# Shaping a minibinder against a proline utilization regulator

The target is a proline utilization regulator from Alphaproteobacteria, possibly just one domain of it. Its binding site combines a helical stretch with neighbouring strands, forming a hydrophobic surface edged by polar and charged residues.

Target sequence: MLQVAGPLKRSDVRQFELLFDLIPDIFFYIKGTTGRWVTCNIASLRLLSLTKRHEIFGAREESFFPPLIAEAIKQDDLNVIRNQVRIINKFELIADERGQLIWVVTNKLPILNKSGEALGLAGVTRILPESDALPGPLERFREVIAHIENNIALPIRVPDLAAMAGMSESHFRRRFKAAFGVSAQEFILRTRLLAASRIIANSADPFSVISLRCGFSDQSYFTRQFARFFGQSPKKYRLRWRSS

Starting binder, 72 residues: MSEFERLFEIIERQLDRNPEAHPELRRFFERLRELYERLQQRGDDDDEILRAFFRNALEILQILIESRRRRR

Modelled complex:
């Protein structure tokens, strides 16, 4: 756990945290040796729908992200900390505070003491403006991701996505999984579940209507996949967010 | 010359190559340098955790300078 020691004042540490708010569209954060949050800048608090830094200290990724997403983040963070791997300019998708997918560029560095031991990690994630190009192979996925997001209610076929990206199906499947850490089918499923979660949180619509609107033909399957991804049933999810 | 004084000089030269390209990064650099100088005056610049934070902040700044394009 990163703690201020000796003559160092808490306000000095906070000044580091706030410096990154001078740079537009930058999310700065520090995590300890177990991957738990230590602190972040104000922009990061807004992204996580928080208003005060004490809400973030000691938090696990599961506090802010679905369990499957949180596990992927934790694996990356522990690799940085334990193996001292530097993540430099990783292009990725995250959900903003409204649940919309945005392209970002992430850098994560181990925080090392004099002995070379990792005390945690420092991370910076910046929003990639729509006008900026992605690296060449990833640029073809920009259209694929947009197509998935805009067509969740309709059948989406992997061969069609591969053609859109200008790849054979086998090449597309390998490159997609390398880029996003999950298969294209799992990505489509997660995109549908994220869209459903927003409707569940913001309406009283029946789950049968929501599941169909988000491209599920089988409500039982929807319910199982929702529970797998979010760690709770659609009913519990609605009660948690609508009663607050 | 300390590790950090050397790093500040390197980054300042990088910023000076394109002095109008990254005004937000130059502002960040100047404030980070001011913070470092205040901590030096108090004798707090040897704190192990603060030194790690400065090193990471400066490395992140270098990465942003190299990768970021000016938009306007």
């Amino acid at each position: 756990m990163l703690q201020v020691a000796g003559p160092l004042k808490r306000s000095d540490v906070r000044q580091f945290e706030l410096l990154f708010d001078l740079i537009p569209d930058i999310f700065f954060y520090i995590k300890g040796t177990t991957g738990r949050w230590v602190t972040c800048n104000i922009a990061s608090l807004r992204l996580l729908s928080l208003t005060k830094r004490h809400e973030i200290f000691g938090a696990r990724e599961e506090s802010f992200f679905p369990p499957l997403i949180a596990e992927a983040i934790k694996q990356d963070d522990l690799n940085v900390i334990r193996n001292q791997v530097r993540i430099i300019n990783k292009f990725e998708l995250i959900a903003d505070e409204r649940g919309q997918l945005i392209w970002v560029v992430t850098n994560k560095l181990p925080i090392l003491n004099k002995s070379g031991e990792a005390l945690g990690l420092a991370g910076v994630t910046r929003i990639l403006p729509e006008s900026d190009a992605l690296p060449g192979p990833l640029e073809r996925f920009r259209e694929v991701i947009a197509h998935i997001e805009n067509n969740i209610a309709l059948p989406i076929r992997v061969p069609d996505l591969a053609a859109m990206a200008g790849m054979s199906e086998s090449h597309f499947r390998r490159r997609f999984k390398a880029a996003f850490g999950v298969s294209a089918q799992e990505f489509i499923l997660r995109t549908r579940l994220l869209a459903a979660s927003r409707i569940i949180a913001n309406s009283a619509d029946p789950f049968s209507v929501i599941s169909l609107r988000c491209g599920f033909s089988d409500q039982s399957y929807f319910t199982r996949q929702f529970a797998r991804f979010f760690g709770q049933s659609p009913k519990k999810y609605r009660l948690r967010w609508r009663s607050s | 010359m300390s590790e950090f004084e050397r790093l500040f000089e390197i980054i300042e030269r990088q910023l000076d190559r394109n002095p109008e390209a990254h005004p937000e990064l130059r502002r960040f650099f100047e404030r980070l340098r001011e913070l470092y100088e205040r901590l030096q005056q108090r004798g707090d610049d040897d704190d192990e955790i603060l030194r790690a934070f400065f090193r990471n902040a400066l490395e992140i700044l270098q990465i942003l300078i190299e990768s970021r394009r000016r938009r306007r």

The binder meets the site with its second and third helices. Each design mutates the best so far, the incumbent, and is compared with it. All structures and binding outcomes here come from computation, and none is measured.

## 1. S67E

Binder S67, on helix 3, only grazes target N89 and R126. Once S67E is introduced, the predicted interaction persists essentially unaltered, so the starting design remains the incumbent. The glutamate forms a salt bridge with target R126, but the cost of drawing both charges out of water may cancel the gain.

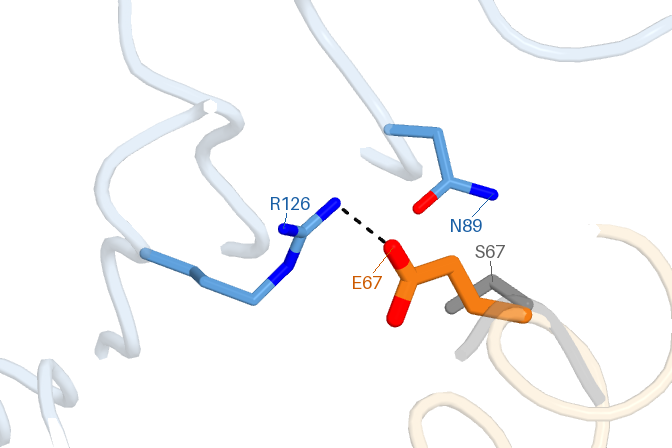
S67E beside target N89 and R126, with the old side chain gray, the new one orange and target residues blue. Each close-up shows one of several predicted models, with close polar atoms joined by dashes; the description keeps to bonds found in a majority of the models.

## 2. L32W, D44M, A52V, I63A

Binder L32 rests against target F16 and L19, and loop residue D44 sits near the like-charged target D12. Binder A52 skims target I111 and L112, while I63 meets target N107. Carrying these mutations, the binder is expected to attach far less firmly, and they are dropped. No reliable bound arrangement emerges. Tryptophan may crowd the target's helix, but no single mutation can be blamed.

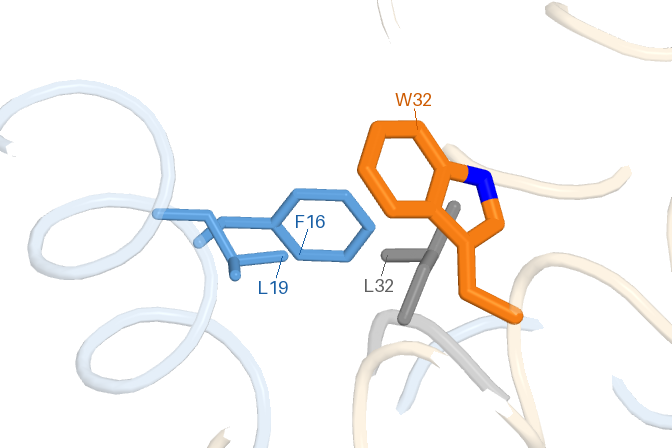
L32W with target F16 and L19.

## 3. S67Q

Binder S67 again starts just within reach of target N89 and R126. Per the model, S67Q probably does not alter affinity, and serine stays. Glutamine hydrogen-bonds to both target residues, perhaps merely replacing bonds they would make with water.

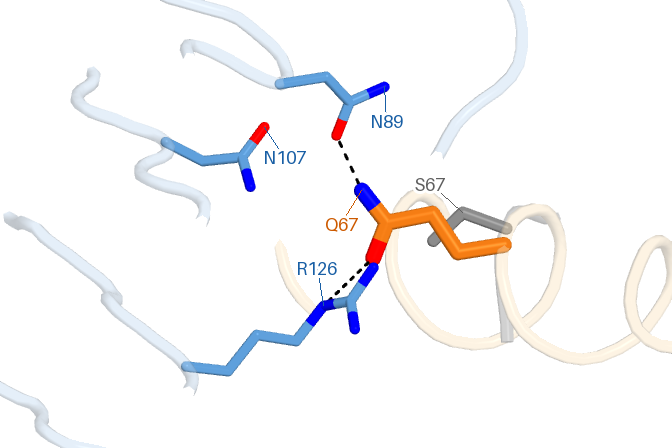
S67Q with target N89, N107 and R126.

## 4. E24W, F28L, L50V, F54S

On helix 2, binder E24 touches target P24, and binder F28 covers target L19, F20 and I23. On helix 3, L50 contacts target L8 and F16, and F54 also meets target F16. The predicted result is a regression from the incumbent, which stays.

Binder W24 reaches target I23 and I26, and L28 keeps the old partners, but V50 and S54 scarcely reach the target. Binder L25 and L64 also lose their packing. Thinner cover over target F16 is a plausible cause, though it is not tested alone.

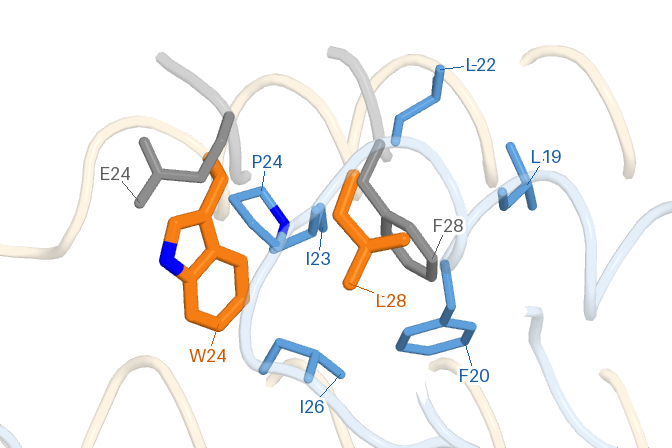
F28L and E24W with target L19, F20, L22, I23, P24 and I26.

## 5. E24W, L35W, E48L, I63Y

Binder E24 contacts target P24, L35 lies against target Q15 and F16, and I63 meets target N107. Binder E48 touches target N113 and hydrogen-bonds to the backbone of target K114. Predicted affinity for this variant goes down sharply, and it is discarded. The binder cannot be placed with confidence, so crowding by the new aromatic rings and loss of the backbone bond are only guesses at the cause.

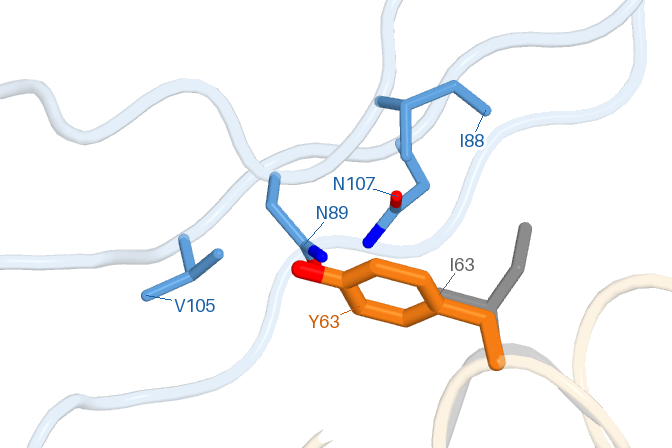
I63Y, with the variant laid onto the earlier design's pose, beside target I88, N89, V105 and N107.

## 6. R55F

Binder R55, on helix 3, brushes target L112. With R55F in place, the modelled interaction is about as strong as before, and arginine stays. The phenylalanine finds no lasting partner, suggesting that it has little target surface to bury.

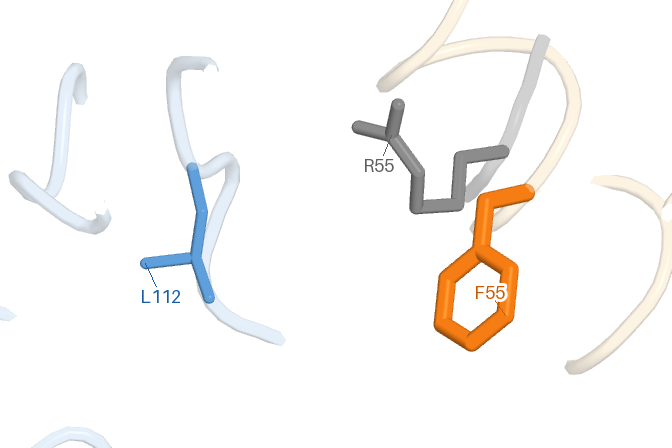
R55F with target L112.

## 7. F28M

Binder F28 spans target L19, F20 and I23. Carrying F28M, the binder is predicted to attach with about equal firmness, leaving the incumbent in place. Methionine keeps only target F20, while binder L50 loses target L8 and binder E59 loses its salt bridge to target R86. The contacts do not explain why these losses cost so little.

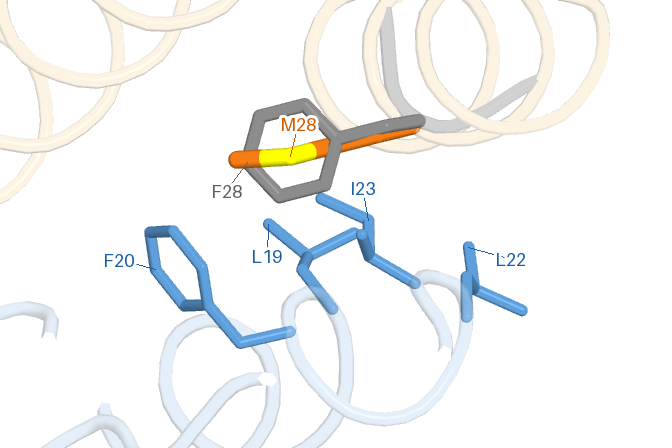
F28M with target L19, F20, L22 and I23.

## 8. N56V

Binder N56, on helix 3, hydrogen-bonds to the backbone of target P110 and touches target A122. Per the model, N56V probably boosts affinity, and this design becomes the incumbent.

Valine gives up the hydrogen bond and nestles among target L109, I111 and A122. Binder I63 also gains target L109, while binder R42 and D44 lose their charge contacts with target D12. This strand surface is nonpolar, so it likely suits a compact hydrocarbon better than an amide that must shed water to sit there.

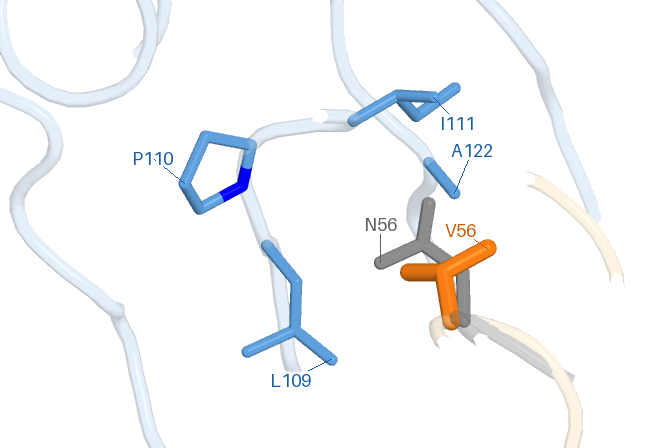
N56V with target L109, P110, I111 and A122.

## 9. E48D, I49V, L50I, F53L

These positions lie early in helix 3. In the new incumbent, binder E48 touches target K114, I49 meets target D12, and L50 grazes target D12 and F16. Binder F53 sits among target L8, V13, F16, I30 and I111. The computed verdict is an improvement on the incumbent, and all four mutations are carried forward with N56V.

Binder D48 contacts target N113 and K114, hydrogen-bonding to the latter's backbone. Binder V49 and I50 lie against target D12, L53 fits against target D12, V13, F16 and I111, and I63 regains target N107. The mostly smaller side chains may let the helix seat better, but the credit belongs to the group.

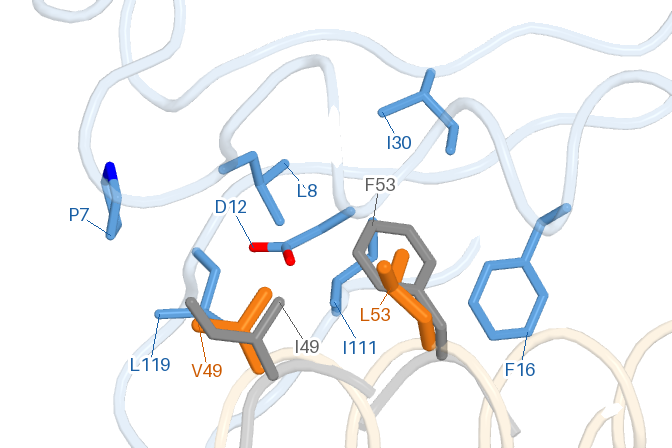
F53L and I49V with target P7, L8, D12, F16, I30, I111 and L119.

## 10. L32F

Binder L32, on helix 2, contacts target F16 and L19. Predicted affinity for the L32F variant stays about the same, so leucine remains. The ring keeps only target L19, while binder A57 gains target F20, possibly an even trade.

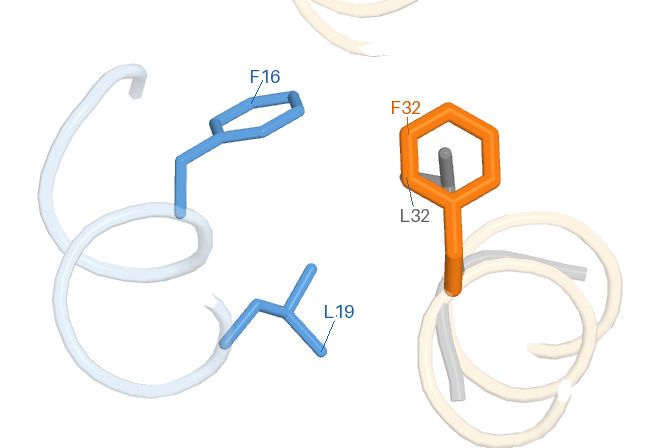
L32F with target F16 and L19.

## 11. D48E, E59S, L64A, R71M

Along helix 3, binder D48 holds target N113 and K114, and E59 forms a salt bridge with target R86 while leaning on target L109. Binder L64 skims target I23 and R126, and R71 touches target D132. Once these mutations are introduced, the predicted interaction weakens greatly, and none is kept.

Binder E48 preserves the aspartate's contacts, and M71 touches target D132 and A133. However, binder S59 loses the salt bridge, A64 has no steady partner, and L53, I63 and S67 each lose a contact. Removing the charge at position 59 is a reasonable suspect, though no design isolates it.

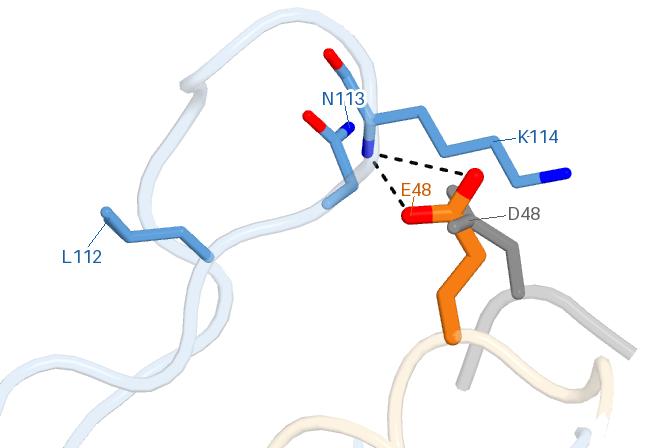
D48E with target L112, N113 and K114.

## 12. A57I

Binder A57, on helix 3, sits against target F16. With A57I, the binder is expected to hold about as firmly, and alanine stays. Isoleucine reaches both target F16 and F20, but contacts elsewhere shift: binder I60 and L64 gain packing, while I63 and R71 lose some. These changes may offset one another.

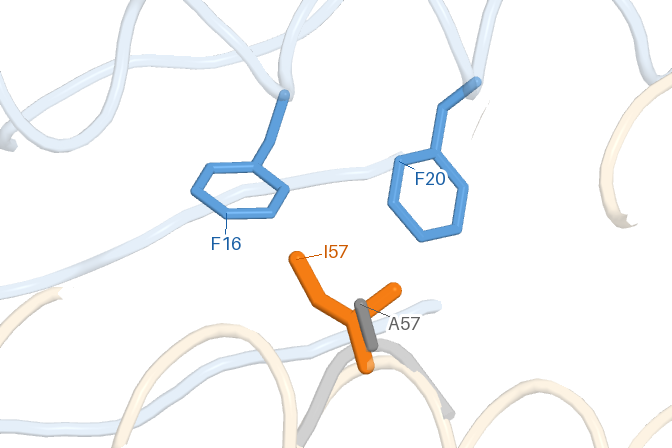
A57I with target F16 and F20.

## 13. F28S, L39Y, V56S, I60V

Binder F28 covers target L19, F20 and I23, and L39 grazes target Q15. Binder V56 contacts target L109, I111 and A122, while I60 meets target F20, F28 and V124. Per the model, this combination probably lowers affinity by a wide margin, and the incumbent stands.

Binder S28 keeps only target L19, and Y39 hydrogen-bonds to target D12. Binder S56 touches target I111 and bonds to the backbone of target P110, while V60 shifts to target L109, A122 and V124. Lost hydrophobic packing is the likely cost. That agrees with design 8, although the individual effects cannot be separated.

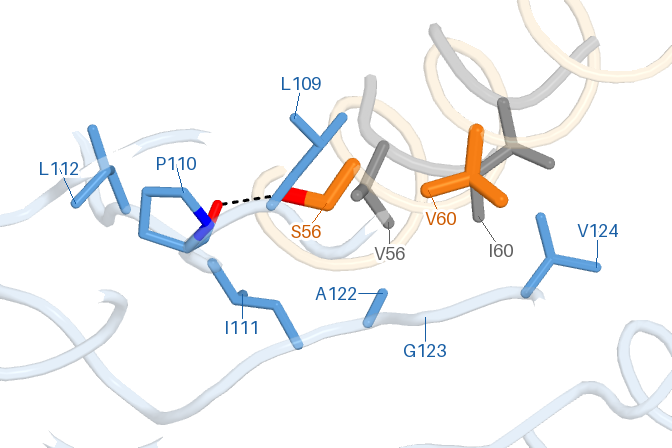
I60V and V56S with target L109, P110, I111, A122 and V124.

## 14. E24A, L39F, A57L, S67E

Binder E24 touches target P24, L39 brushes target Q15, A57 meets target F16, and S67 now hydrogen-bonds to target R126. The prediction shows no real change from the incumbent, which is retained. Binder A24 makes only glancing contact, F39 lies against target Q15 and F16, L57 reaches target F16 and F20, and E67 pairs with target R126. Binder F28 and I60 both lose target F20, so the added bulk may simply displace existing packing.

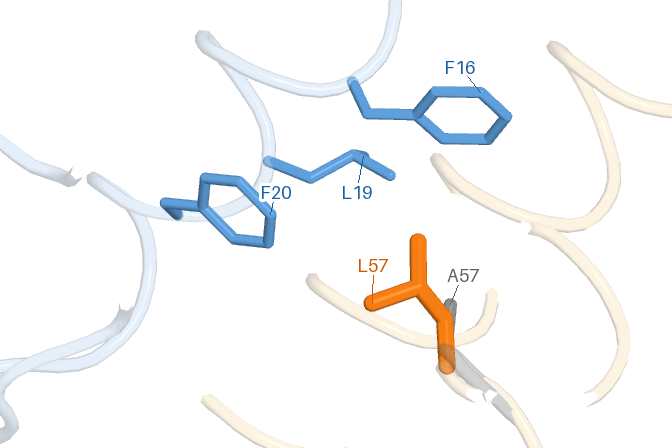
A57L with target F16, L19 and F20.

## 15. S67E

This mutation returns alone, replacing a binder serine that hydrogen-bonds to target R126. Predicted affinity stays about level, and serine remains. Glutamate makes the salt bridge, touches target N89 and hydrogen-bonds to target N107. As in designs 1 and 3, extra polar contacts here seem only to repay the cost of leaving water.

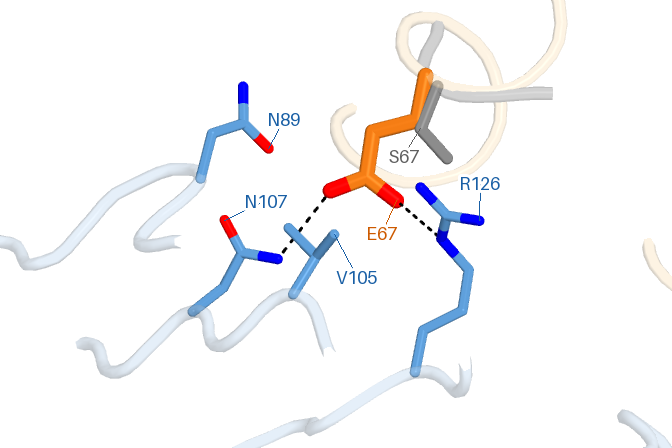
S67E with target N89, V105, N107 and R126.

## 16. E24V

Binder E24, early in helix 2, rests on target P24. Once E24V is introduced, the computed interaction is much the same, and the mutation is not kept. Valine moves to target I23, while binder V56 loses target I111 and S67 loses its bond to target R126. Any hydrophobic gain may be balanced by those losses.

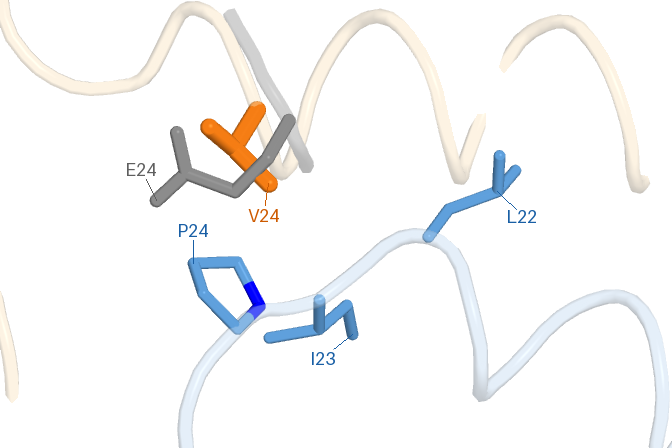
E24V with target L22, I23 and P24.

## 17. L35F, I63V, R68E, R71H

Binder L35 contacts target Q15 and F16, and I63 contacts target N107 and L109. Binder R68 hydrogen-bonds to the backbone of target P24, and R71 touches target D132. Carrying these mutations, the binder is predicted to attach with similar firmness, so the incumbent stays. Binder F35 and H71 keep the old partners, V63 meets target I88 and N107, and E68 forms a salt bridge with target R126. With binder L53, V56 and S67 each giving up a contact, this looks like an even exchange.

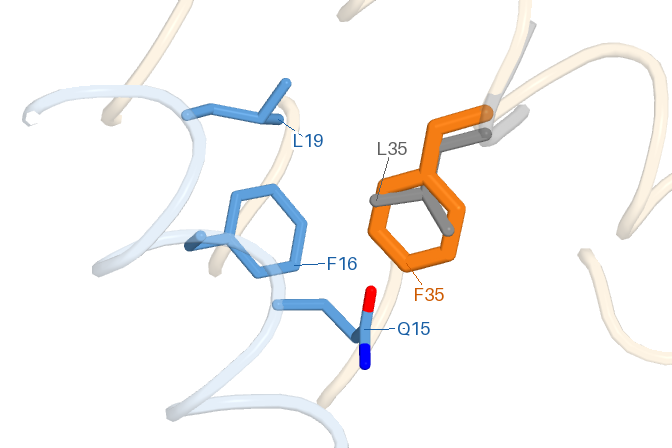
L35F with target Q15, F16 and L19.

## 18. H22D, E24A, R31K, L32F

Binder H22, in a loop, has no steady partner, and E24 touches target P24. Binder R31 lies along target L19 and L22, and L32 meets target F16 and L19. Per the model, these mutations probably leave affinity unchanged, and they are not adopted. Binder D22 remains unengaged, A24 only skims the surface, K31 keeps target L22, and F32 keeps target L19. As in design 10, binder A57 gains target F20, which may compensate.

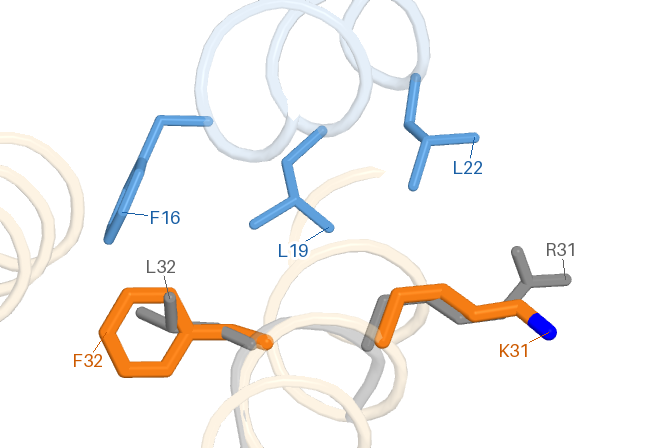
L32F and R31K with target F16, L19 and L22.

## What this target wants from a binder

The best design by prediction is design 9, which carries E48D, I49V, L50I, F53L and N56V. It improves on the start in computed binding, and its interface is modelled with confidence.

Final sequence: MSEFERLFEIIERQLDRNPEAHPELRRFFERLRELYERLQQRGDDDDDVIRALFRVALEILQILIESRRRRR

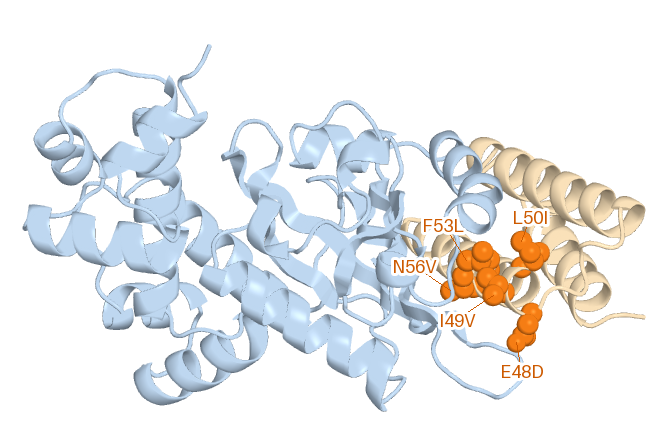
The whole final complex, with the target pale blue, the binder pale orange and side chains that differ from the start as orange spheres.

The predictions favor a hydrophobic core of well-fitted side chains. On helix 2, binder L25, F28, L32 and L35 cover the helical patch of target F16, L19, F20 and I23. On helix 3, binder L53, F54, A57 and I60 reach that same patch, while V56, I60 and I63 lie on the target's strands. The clearest single preference is for valine over asparagine at binder position 56. Binder D48, V49, I50 and L53 are favored as a set.

Around that core, the predictions support keeping an acidic residue at binder position 48, by the backbone of target K114, and glutamate at 59, opposite target R86, although both inferences rest on grouped mutations. Extra polar bonds at binder position 67 bring no predicted gain, nor do the hydrophobic replacements tried singly at 24, 32, 55 and 57.

The combinations predicted to fare worse put serine at binder core positions 28, 54 or 56, pair tryptophan at 32 or 35 with a large size change at 63, or trim 59 and 64 together. Each comes with other mutations, so these are patterns to avoid rather than proven individual causes.